Refining a nanobody against the UPF0235 protein HA274_00240

The target was HA274_00240, a UPF0235 family protein from the TACK group of archaea, and the sequence used may represent just one domain of it. Its binding site comprised a lysine-rich helix, a neighbouring strand and the loops beside them. The binder was a nanobody, numbered here sequentially along its chain. All structures were modelled, and whether a replacement helped, hurt or preserved binding was decided by computation rather than measurement.

Target sequence: MNLVETKDGTIMEVFVKPNQQQFKVALEGEEIVVFSTEEPAKNKANKEIIKELSRLFKTQVELASGATSREKKLAVKGLNKAETERIIRESGR

Starting nanobody: QVQLQESGGGLEQPGGSLRLSCATSGVTLDDYFLGWYRQAPGKQRELVATFLGIVIADYADFVEGRFTISRDNAKNTVYLQMNGLRPEDTAVYYCHADPVYSPDEGDPEYWGQGTQVTVSS

Computed backbone of the complex, before any changes:
């Protein structure tokens, strides 16, 4: 699981699967997979991902890199690595 | 209270440049998706450019590398640098602020009043 703790929170690296029936987060092996309901070429997918992950982690989530890529880095504010990992594992069940 | 005020619009020749400014008040810039939309007569309002985080921005395909969104947190101002202007860029340009985190989905978006950009044919 690709998590890097920073001064202000945790950066997570995710892989996005677009055009899914519902939004969810899962672990596929070591990889954090985000299932987005939106089309990949629209700004709506990035906003959906950020807003839904903010709701999941109950804190602000920001896109750090990968705006046009399915591989994205997202900054989860105010959570350490262990807290971030726990929430991902619980949502992946 | 959030307030957005655009400026910098005007009349320009094809291939010319303009820099739009959006002065903000009542916002912490990092808490919002800050962006620019435009609306031409008879068309729906459409995205031009938006921040998706602190540094990362996204652009509509029609921008084709000609426009750059930026911001100055010390001045509470968002900019749109518009280069290579074309007649089809003629529109009213709106500054937009959308909360990044809205726990009840009831937090409002904010719009400026718009600034007219006209590119002669």
């Amino acid at each position: 699981m690709n998590l890097v703790e920073t001064k202000d929170g945790t950066i997570m690296e995710v892989f996005v699967k677009p055009n899914q029936q519902q939004f969810k987060v899962a672990l596929e092996g070591e990889e954090i997979v985000v299932f987005s309901t939106e089309e990949p070429a629209k700004n709506k997918a990035n906003k959906e991902i950020i807003k839904e992950l903010s709701r999941l982690f109950k804190t602000q989530v920001e896109l750090a890199s990968g705006a046009t890529s399915r591989e994205k880095k997202l900054a989860v504010k105010g959570l350490n690595k262990a807290e971030t990992e726990r929430i991902i594992r619980e949502s992946g069940r | 209270q959030v307030q957005l005020q655009e400026s910098g619009g005007g009349l320009e020749q094809p291939g010319g440049s303009l820099r739009l400014s959006c002065a903000t008040s009542g916002v912490t810039l990092d808490d919002y998706f800050l962006g620019w939309y435009r609306q031409a007569p008879g068309k729906q309002r459409e995205l031009v450019a938006t921040f998706l985080g602190i540094v990362i921005a996204d652009y509509a395909d029609f921008v084709e590398g000609r426009f750059t969104i930026s911001r100055d947190n010390a001045k509470n101002t968002v900019y749109l640098q518009m280069n290579g202007l074309r007649p089809e860029d003629t529109a009213v340009y709106y500054c937009h602020a959308d909360p990044v985190y809205s726990p009840d989905e009831g937090d409002p978006e904010y719009w400026g009043q718009g600034t007219q950009v006209t590119v002669s044919s």

On the target, N43 preceded the helix bearing N46, K47, I50, K51, S54 and R55, and a loop containing Q60 led into the strand from V61 to S65. Each round altered the template, meaning the best design so far, and was compared with it.

The opening round tried D30Y in CDR1, and the variant was predicted to perform on par with the template. Both the aspartate and the tyrosine hydrogen-bonded to the target's Q60 through the binder's backbone. A main-chain bond needs no particular side chain, which probably explains why such different residues were interchangeable. The template kept D30.

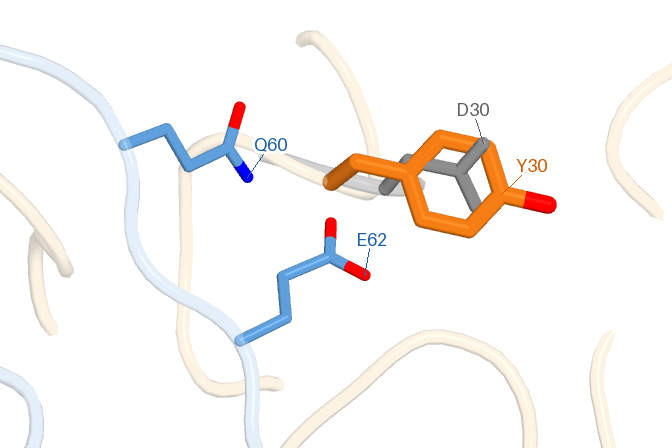
D30Y near the target's Q60 and E62, with the old side chain in gray, the new one in orange and target residues in blue. Each close-up shows one of several predicted models, with close polar atoms joined by dashes; only those that persist from model to model count as bonds in the text.

Next came D58E in CDR2, and this variant was expected to bind tighter. The aspartate had only rested against the target's N43. The glutamate lay against K42 and N43 and hydrogen-bonded to both the N43 backbone and N46. One extra methylene apparently brought the carboxylate within reach of these donors at the start of the helix. D58E entered the template.

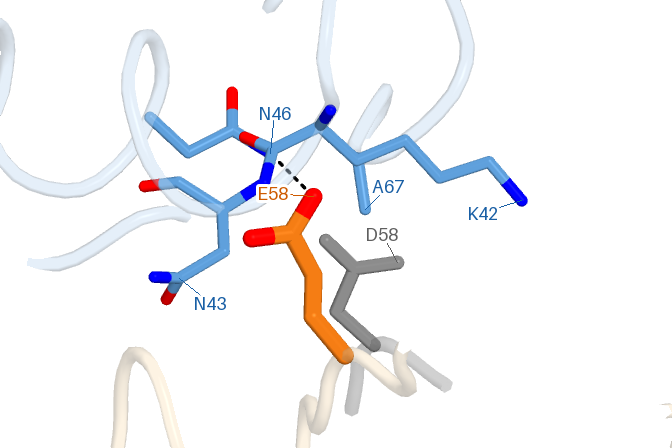
D58E with the target's K42, N43, N46 and A67.

With F33N in CDR1, predicted binding weakened sharply, and the variant could not be placed reliably on the target. The phenylalanine had covered the target's K47, I50 and K51. Lysines have long hydrocarbon stems, so together with the isoleucine they can form a greasy patch, which a small, polar asparagine presumably served poorly. F33 stayed.

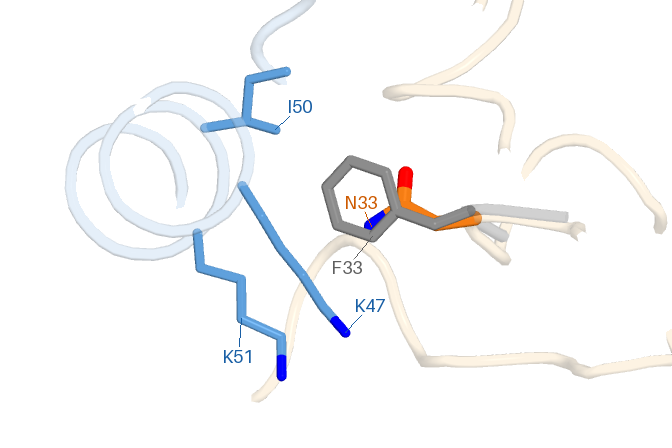
F33N with the target's K47, I50 and K51.

When V100I was introduced into CDR3, modelled binding improved. Valine and isoleucine both leaned on the target's Q60, while elsewhere the binder's L52 lost contact with L63 and its E58 lost the bond to the N43 backbone. The larger side chain may have filled the space beside Q60 better, but the contacts alone did not explain the gain. V100I was carried forward.

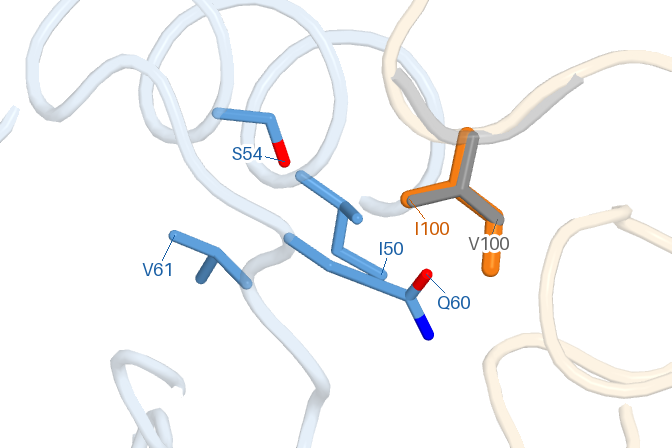
V100I with the target's I50, S54, Q60 and V61.

Introducing D30N/D31T/I54R gave an improvement in predicted binding. In CDR1, N30 kept the backbone bond to the target's Q60, and T31 only grazed Q60, as the aspartate had. In CDR2, I54 had lain against the target's E62, whereas R54 found no stable partner. The binder's L52 gained contact with K47 and its D61 hydrogen-bonded to N43, while its L47 left N43 and its I56 left A64. No single replacement could be credited, and all three joined the template.

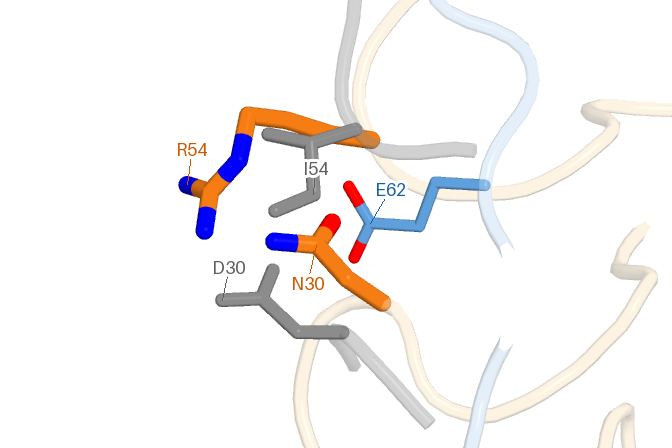
D30N and I54R, with the target's E62.

The T31E variant was computed to perform about as well as the template. Threonine and glutamate alike merely brushed the target's Q60, suggesting that this position lay at the rim of the interface. The binder's R54 gained a salt bridge to E62, while the contacts of its L52 with K47 and its D61 with N43 disappeared. The template was unchanged.

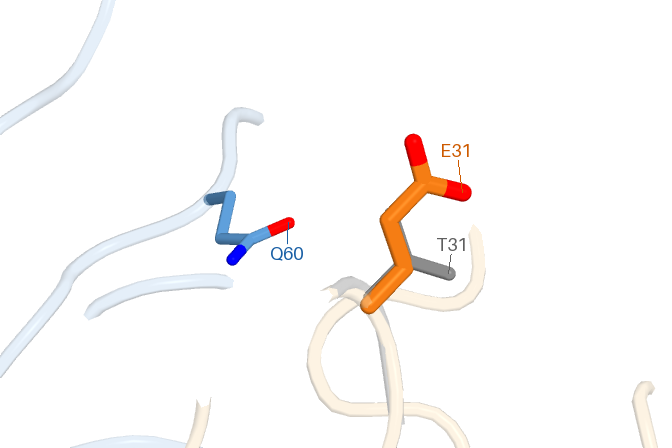
T31E beside the target's Q60.

The following round combined I56V/S102D/E105G, and the variant was predicted to bind more weakly. V56 touched the target's L63 and A64, where isoleucine had touched L63. In CDR3, D102 made a backbone hydrogen bond to the target's R55 that serine had not, but G105 gave up the glutamate's salt bridge to that arginine. Among other shifts, the binder's Y59 and D61 lost their hydrogen bonds to N43. These losses may have outweighed the gains, though the cause could not be isolated. None of the three was kept.

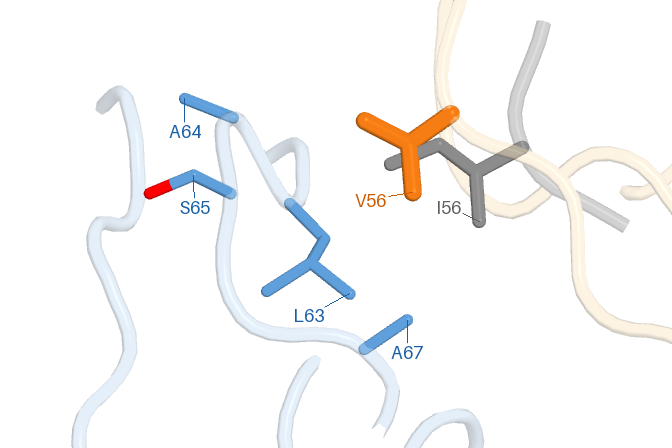
I56V with the target's L63, A64, S65 and A67.

With L52I/I100V, computed binding fell steeply. In CDR2, L52 had nestled against N46, K47 and I50 on the target's helix, whereas I52 kept N46, left the other two and touched L63. V100 only skimmed the surface around Q60, and the binder's Y59 and D61 again lost their bonds to N43. Undoing the earlier gain at position 100 probably contributed, and isoleucine, which branches closer to the backbone than leucine, may have fitted the helix less well. The template stood.

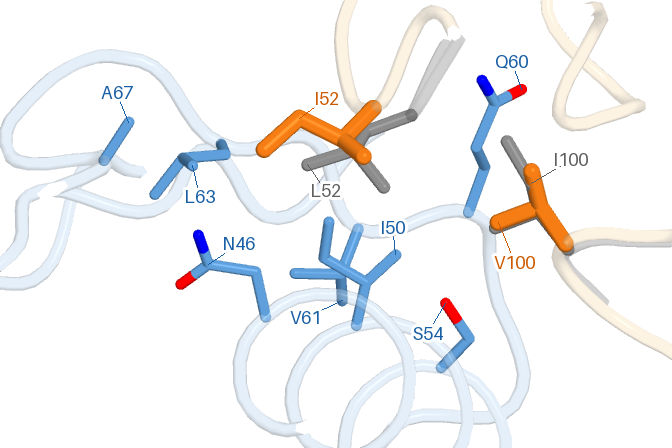
L52I and I100V with the target's N46, I50, S54, Q60, V61, L63 and A67.

When F33V/L52I/E105V was put into the template, predicted binding was greatly weakened, and no trustworthy complex emerged. The replacements altered both F33 and L52, which had shared the target's K47 and I50, and removed the acid that paired with its R55. Poorer coverage of the helix was a plausible cause, but the blame could not be divided. The variant was dropped.

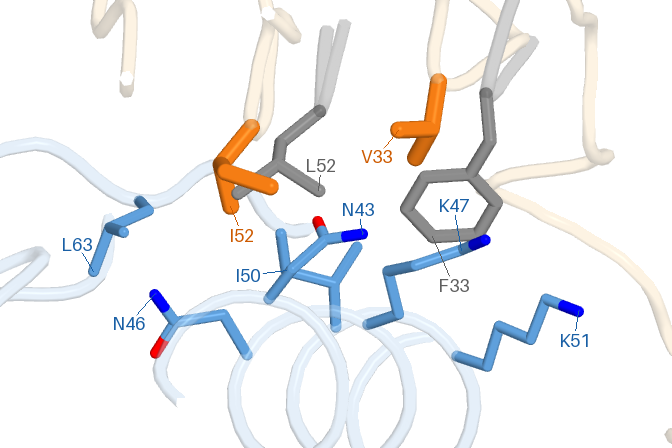
L52I and F33V with the target's N43, N46, K47, I50, K51 and L63.

Introducing R54A produced no real shift in expected binding. Neither the arginine nor the alanine held a lasting contact with the target, and at the target's N43 the binder traded its D61 hydrogen bond for a contact from L47. The arginine side chain therefore seemed dispensable in this template, although it was retained.

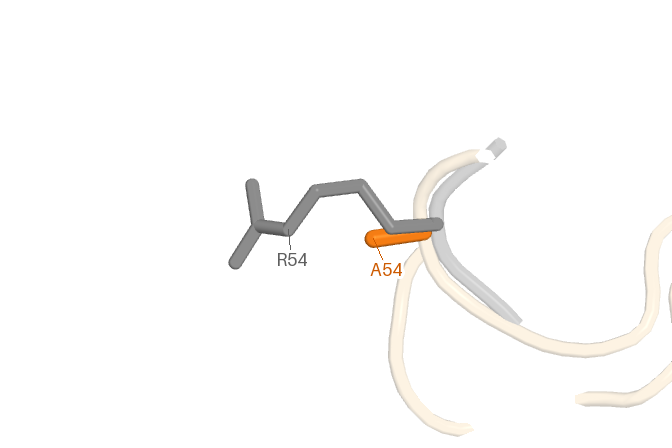
R54A, with no target residue near enough to be drawn.

Against the target, the E58S variant was predicted to perform worse than the template. The glutamate had touched and hydrogen-bonded to the target's N46, while serine only rested against N43, and the binder's Y59 and D61 lost their bonds to N43. Serine thus resembled the original aspartate, and both were probably too short to bond to N46. E58 stayed.

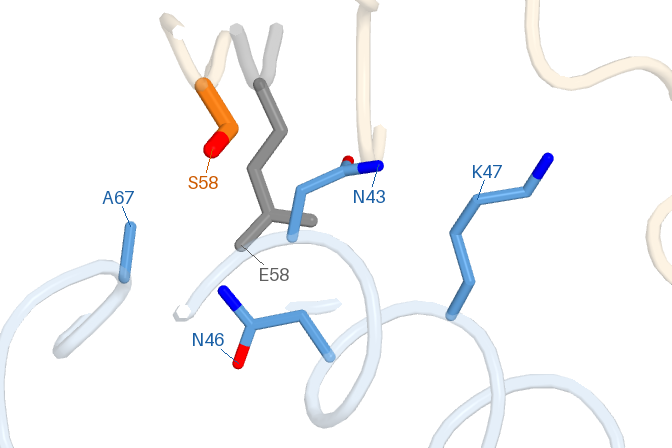
E58S with the target's N43, N46, K47 and A67.

For N30S/R54A/I56V, the prediction was that variant and template would bind about the same. S30 preserved the backbone bond to the target's Q60, A54 came lightly against E62, and V56 had a fainter contact with L63 than isoleucine had. The smaller side chains seemed to be tolerated together, but the template was left as it was.

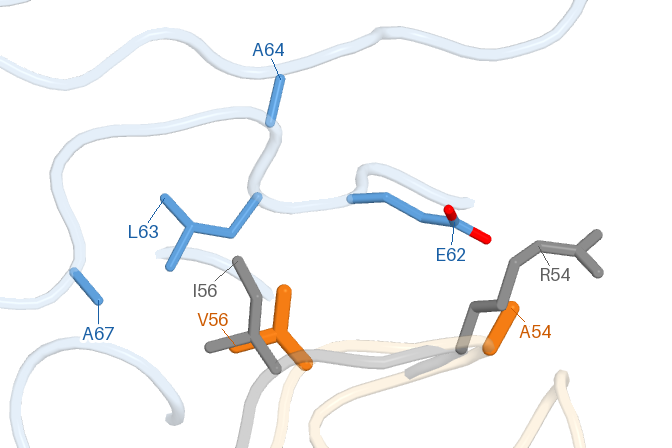
I56V and R54A with the target's E62, L63, A64 and A67.

With T31E/F33L/E105G, predicted binding improved. E31 still only grazed the target's Q60, L33 kept K47 and I50 but let go of K51, and G105 lost the salt bridge to R55. The binder's L52 left K47, settled against L63 and formed a backbone-to-backbone hydrogen bond with it. At the target's N43, the binder's L47 regained contact as its D61 lost a bond. Leucine, unlike asparagine, preserved a sizeable hydrophobic group at position 33 and may have let CDR2 sit closer to the strand, though no replacement could be singled out. All three were carried forward, so the R55 salt bridge was apparently not essential.

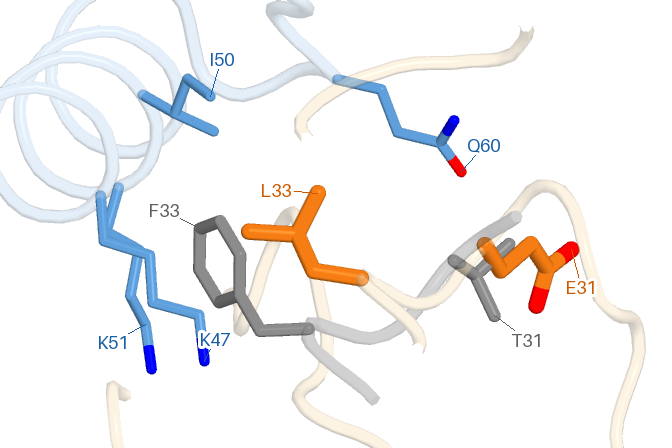
F33L and T31E with the target's K47, I50, K51 and Q60.

When N30S/I56V was introduced into this new template, modelled binding was improved. S30 kept the backbone bond to the target's Q60, V56 lay against L63 and A64 just as isoleucine had, and the binder's R54 lost a salt bridge to E62. These contacts offered no clear reason for the gain. The same pair had been neutral alongside R54A in the previous template, so its effect seemed to depend on the surrounding sequence. Both replacements were adopted.

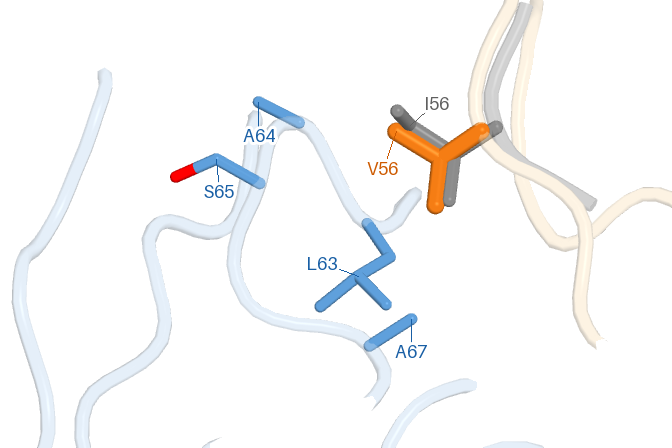
I56V with the target's L63, A64, S65 and A67.

Introducing G53R/H96L/D98K brought a large decline in predicted binding, with no dependable placement on the target. G53 in CDR2 had sat lightly against the target's E62 and L63, and H96 in CDR3 had brushed its K47. The binder's D98 had formed salt bridges with K47 and K51, so a lysine there would face like charges. Repulsion and crowding by the new arginine were both plausible, but could not be separated. The template was retained.

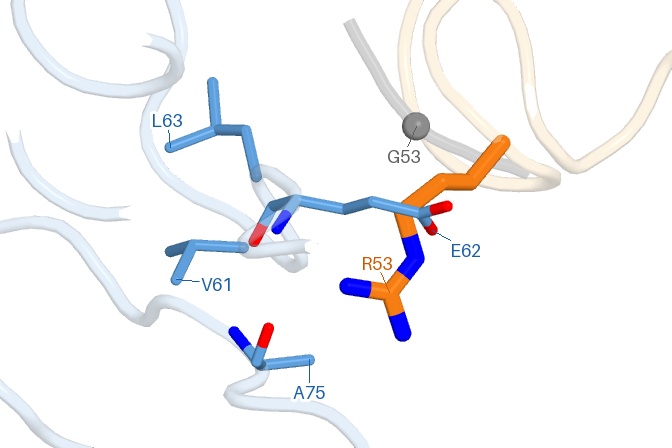
G53R laid onto the earlier design's pose, with the target's V61, E62, L63 and A75.

The S30G/R54T/I100R variant was computed to perform far worse than the template. G30 kept the bond to the target's Q60, and T54 gained a backbone hydrogen bond to E62. I100 had lain against Q60 and E62, with its backbone bonded to the target's S54. R100 lost that bond, touched I50 and Q60 and formed a salt bridge with E62, while the binder's Y101 lost Q60. Because positions 30 and 54 had tolerated other changes, a charged residue fitting poorly at position 100 was the likeliest cause, though it was never tested alone. Nothing was carried forward.

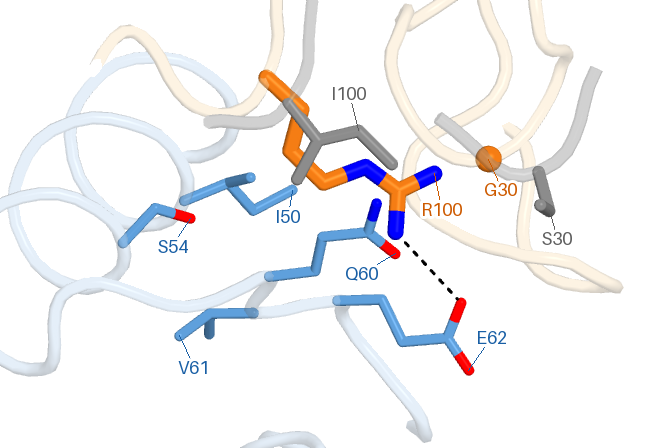
I100R and S30G with the target's I50, S54, Q60, V61 and E62.

G53D was then tried by itself, and the variant was predicted to bind far more weakly, yielding no credible complex. The glycine had sat beside the target's E62 and L63, next to the backbone pairing made by the binder's L52. Aspartate could be repelled by E62, but the variant with arginine here had also fared badly. Lack of room, or a backbone shape that favors glycine, would fit both results. G53 stayed.

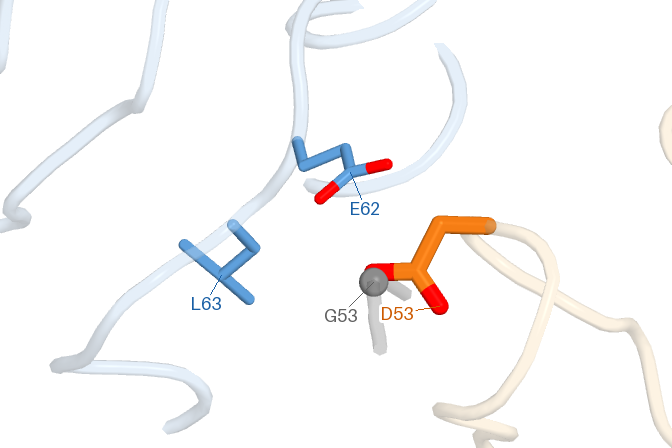
G53D with the target's E62 and L63.

With S30D/G53E/I100G, expected binding weakened severely, and again the complex could not be modelled with confidence. Aspartate at position 30 had been accommodated in the starting design. More suspect were the glutamate at position 53, which added bulk and negative charge beside the target's E62, and the glycine at position 100, which removed the side chain lying against Q60 and E62. The template was unchanged.

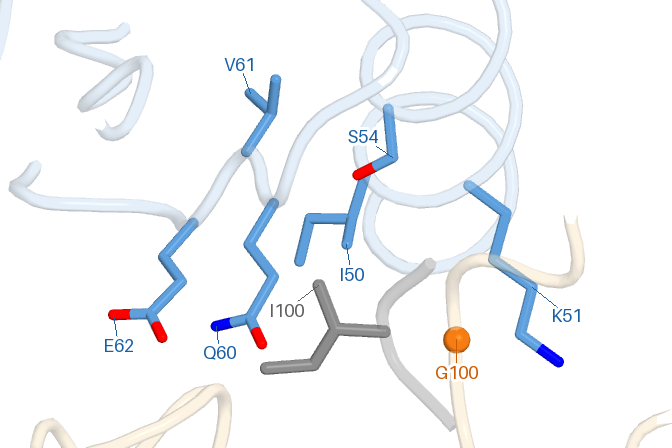
I100G laid onto the earlier design's pose, with the target's I50, K51, S54, Q60, V61 and E62.

The best design overall was the template established by N30S/I56V. It differed from the start by D30S/D31E/F33L/I54R/I56V/D58E/V100I/E105G and was predicted to bind far better, with a confidently modelled interface.

Final nanobody: QVQLQESGGGLEQPGGSLRLSCATSGVTLSEYLLGWYRQAPGKQRELVATFLGRVVAEYADFVEGRFTISRDNAKNTVYLQMNGLRPEDTAVYYCHADPIYSPDGGDPEYWGQGTQVTVSS

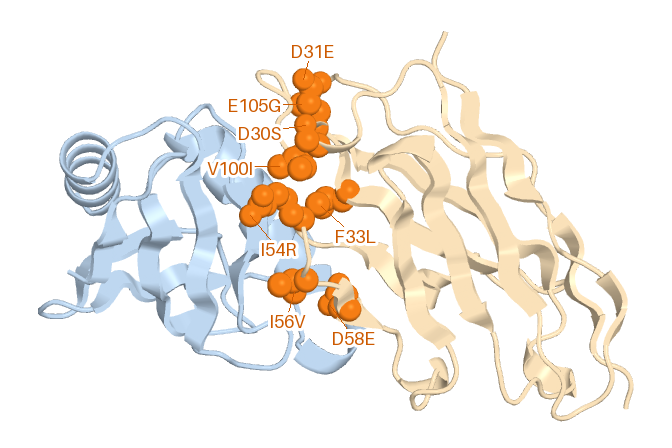
The whole final complex, with the target in pale blue, the binder in pale orange and the side chains that differ from the start as orange spheres.

Taken together, the predictions favored hydrophobic coverage of the target's helix and strand, supported by well-placed acids. On the binder, that meant leucine or phenylalanine at position 33 over K47 and I50, leucine at 52 bridging the helix and L63, valine or isoleucine at 56 against L63 and A64, and isoleucine at 100 beside Q60. Glutamate at 58 reached the target's N46, and aspartate at 98 paired with its K47 and K51. The binder's Y101 lay across the end of the helix and the following loop, and its Y37 hydrogen-bonded to K47, though neither was varied. Binder positions 30, 31 and 54 accepted varied side chains, and the acid at 105 could be given up in a suitable background.

The predictions argued against a small polar residue at binder position 33, a short side chain at 58 and replacing the glycine at 53, where only charged residues were tried. On the weaker evidence of combined replacements, they also disfavored valine at 33, isoleucine at 52, a positive charge at 98, and arginine or glycine at 100.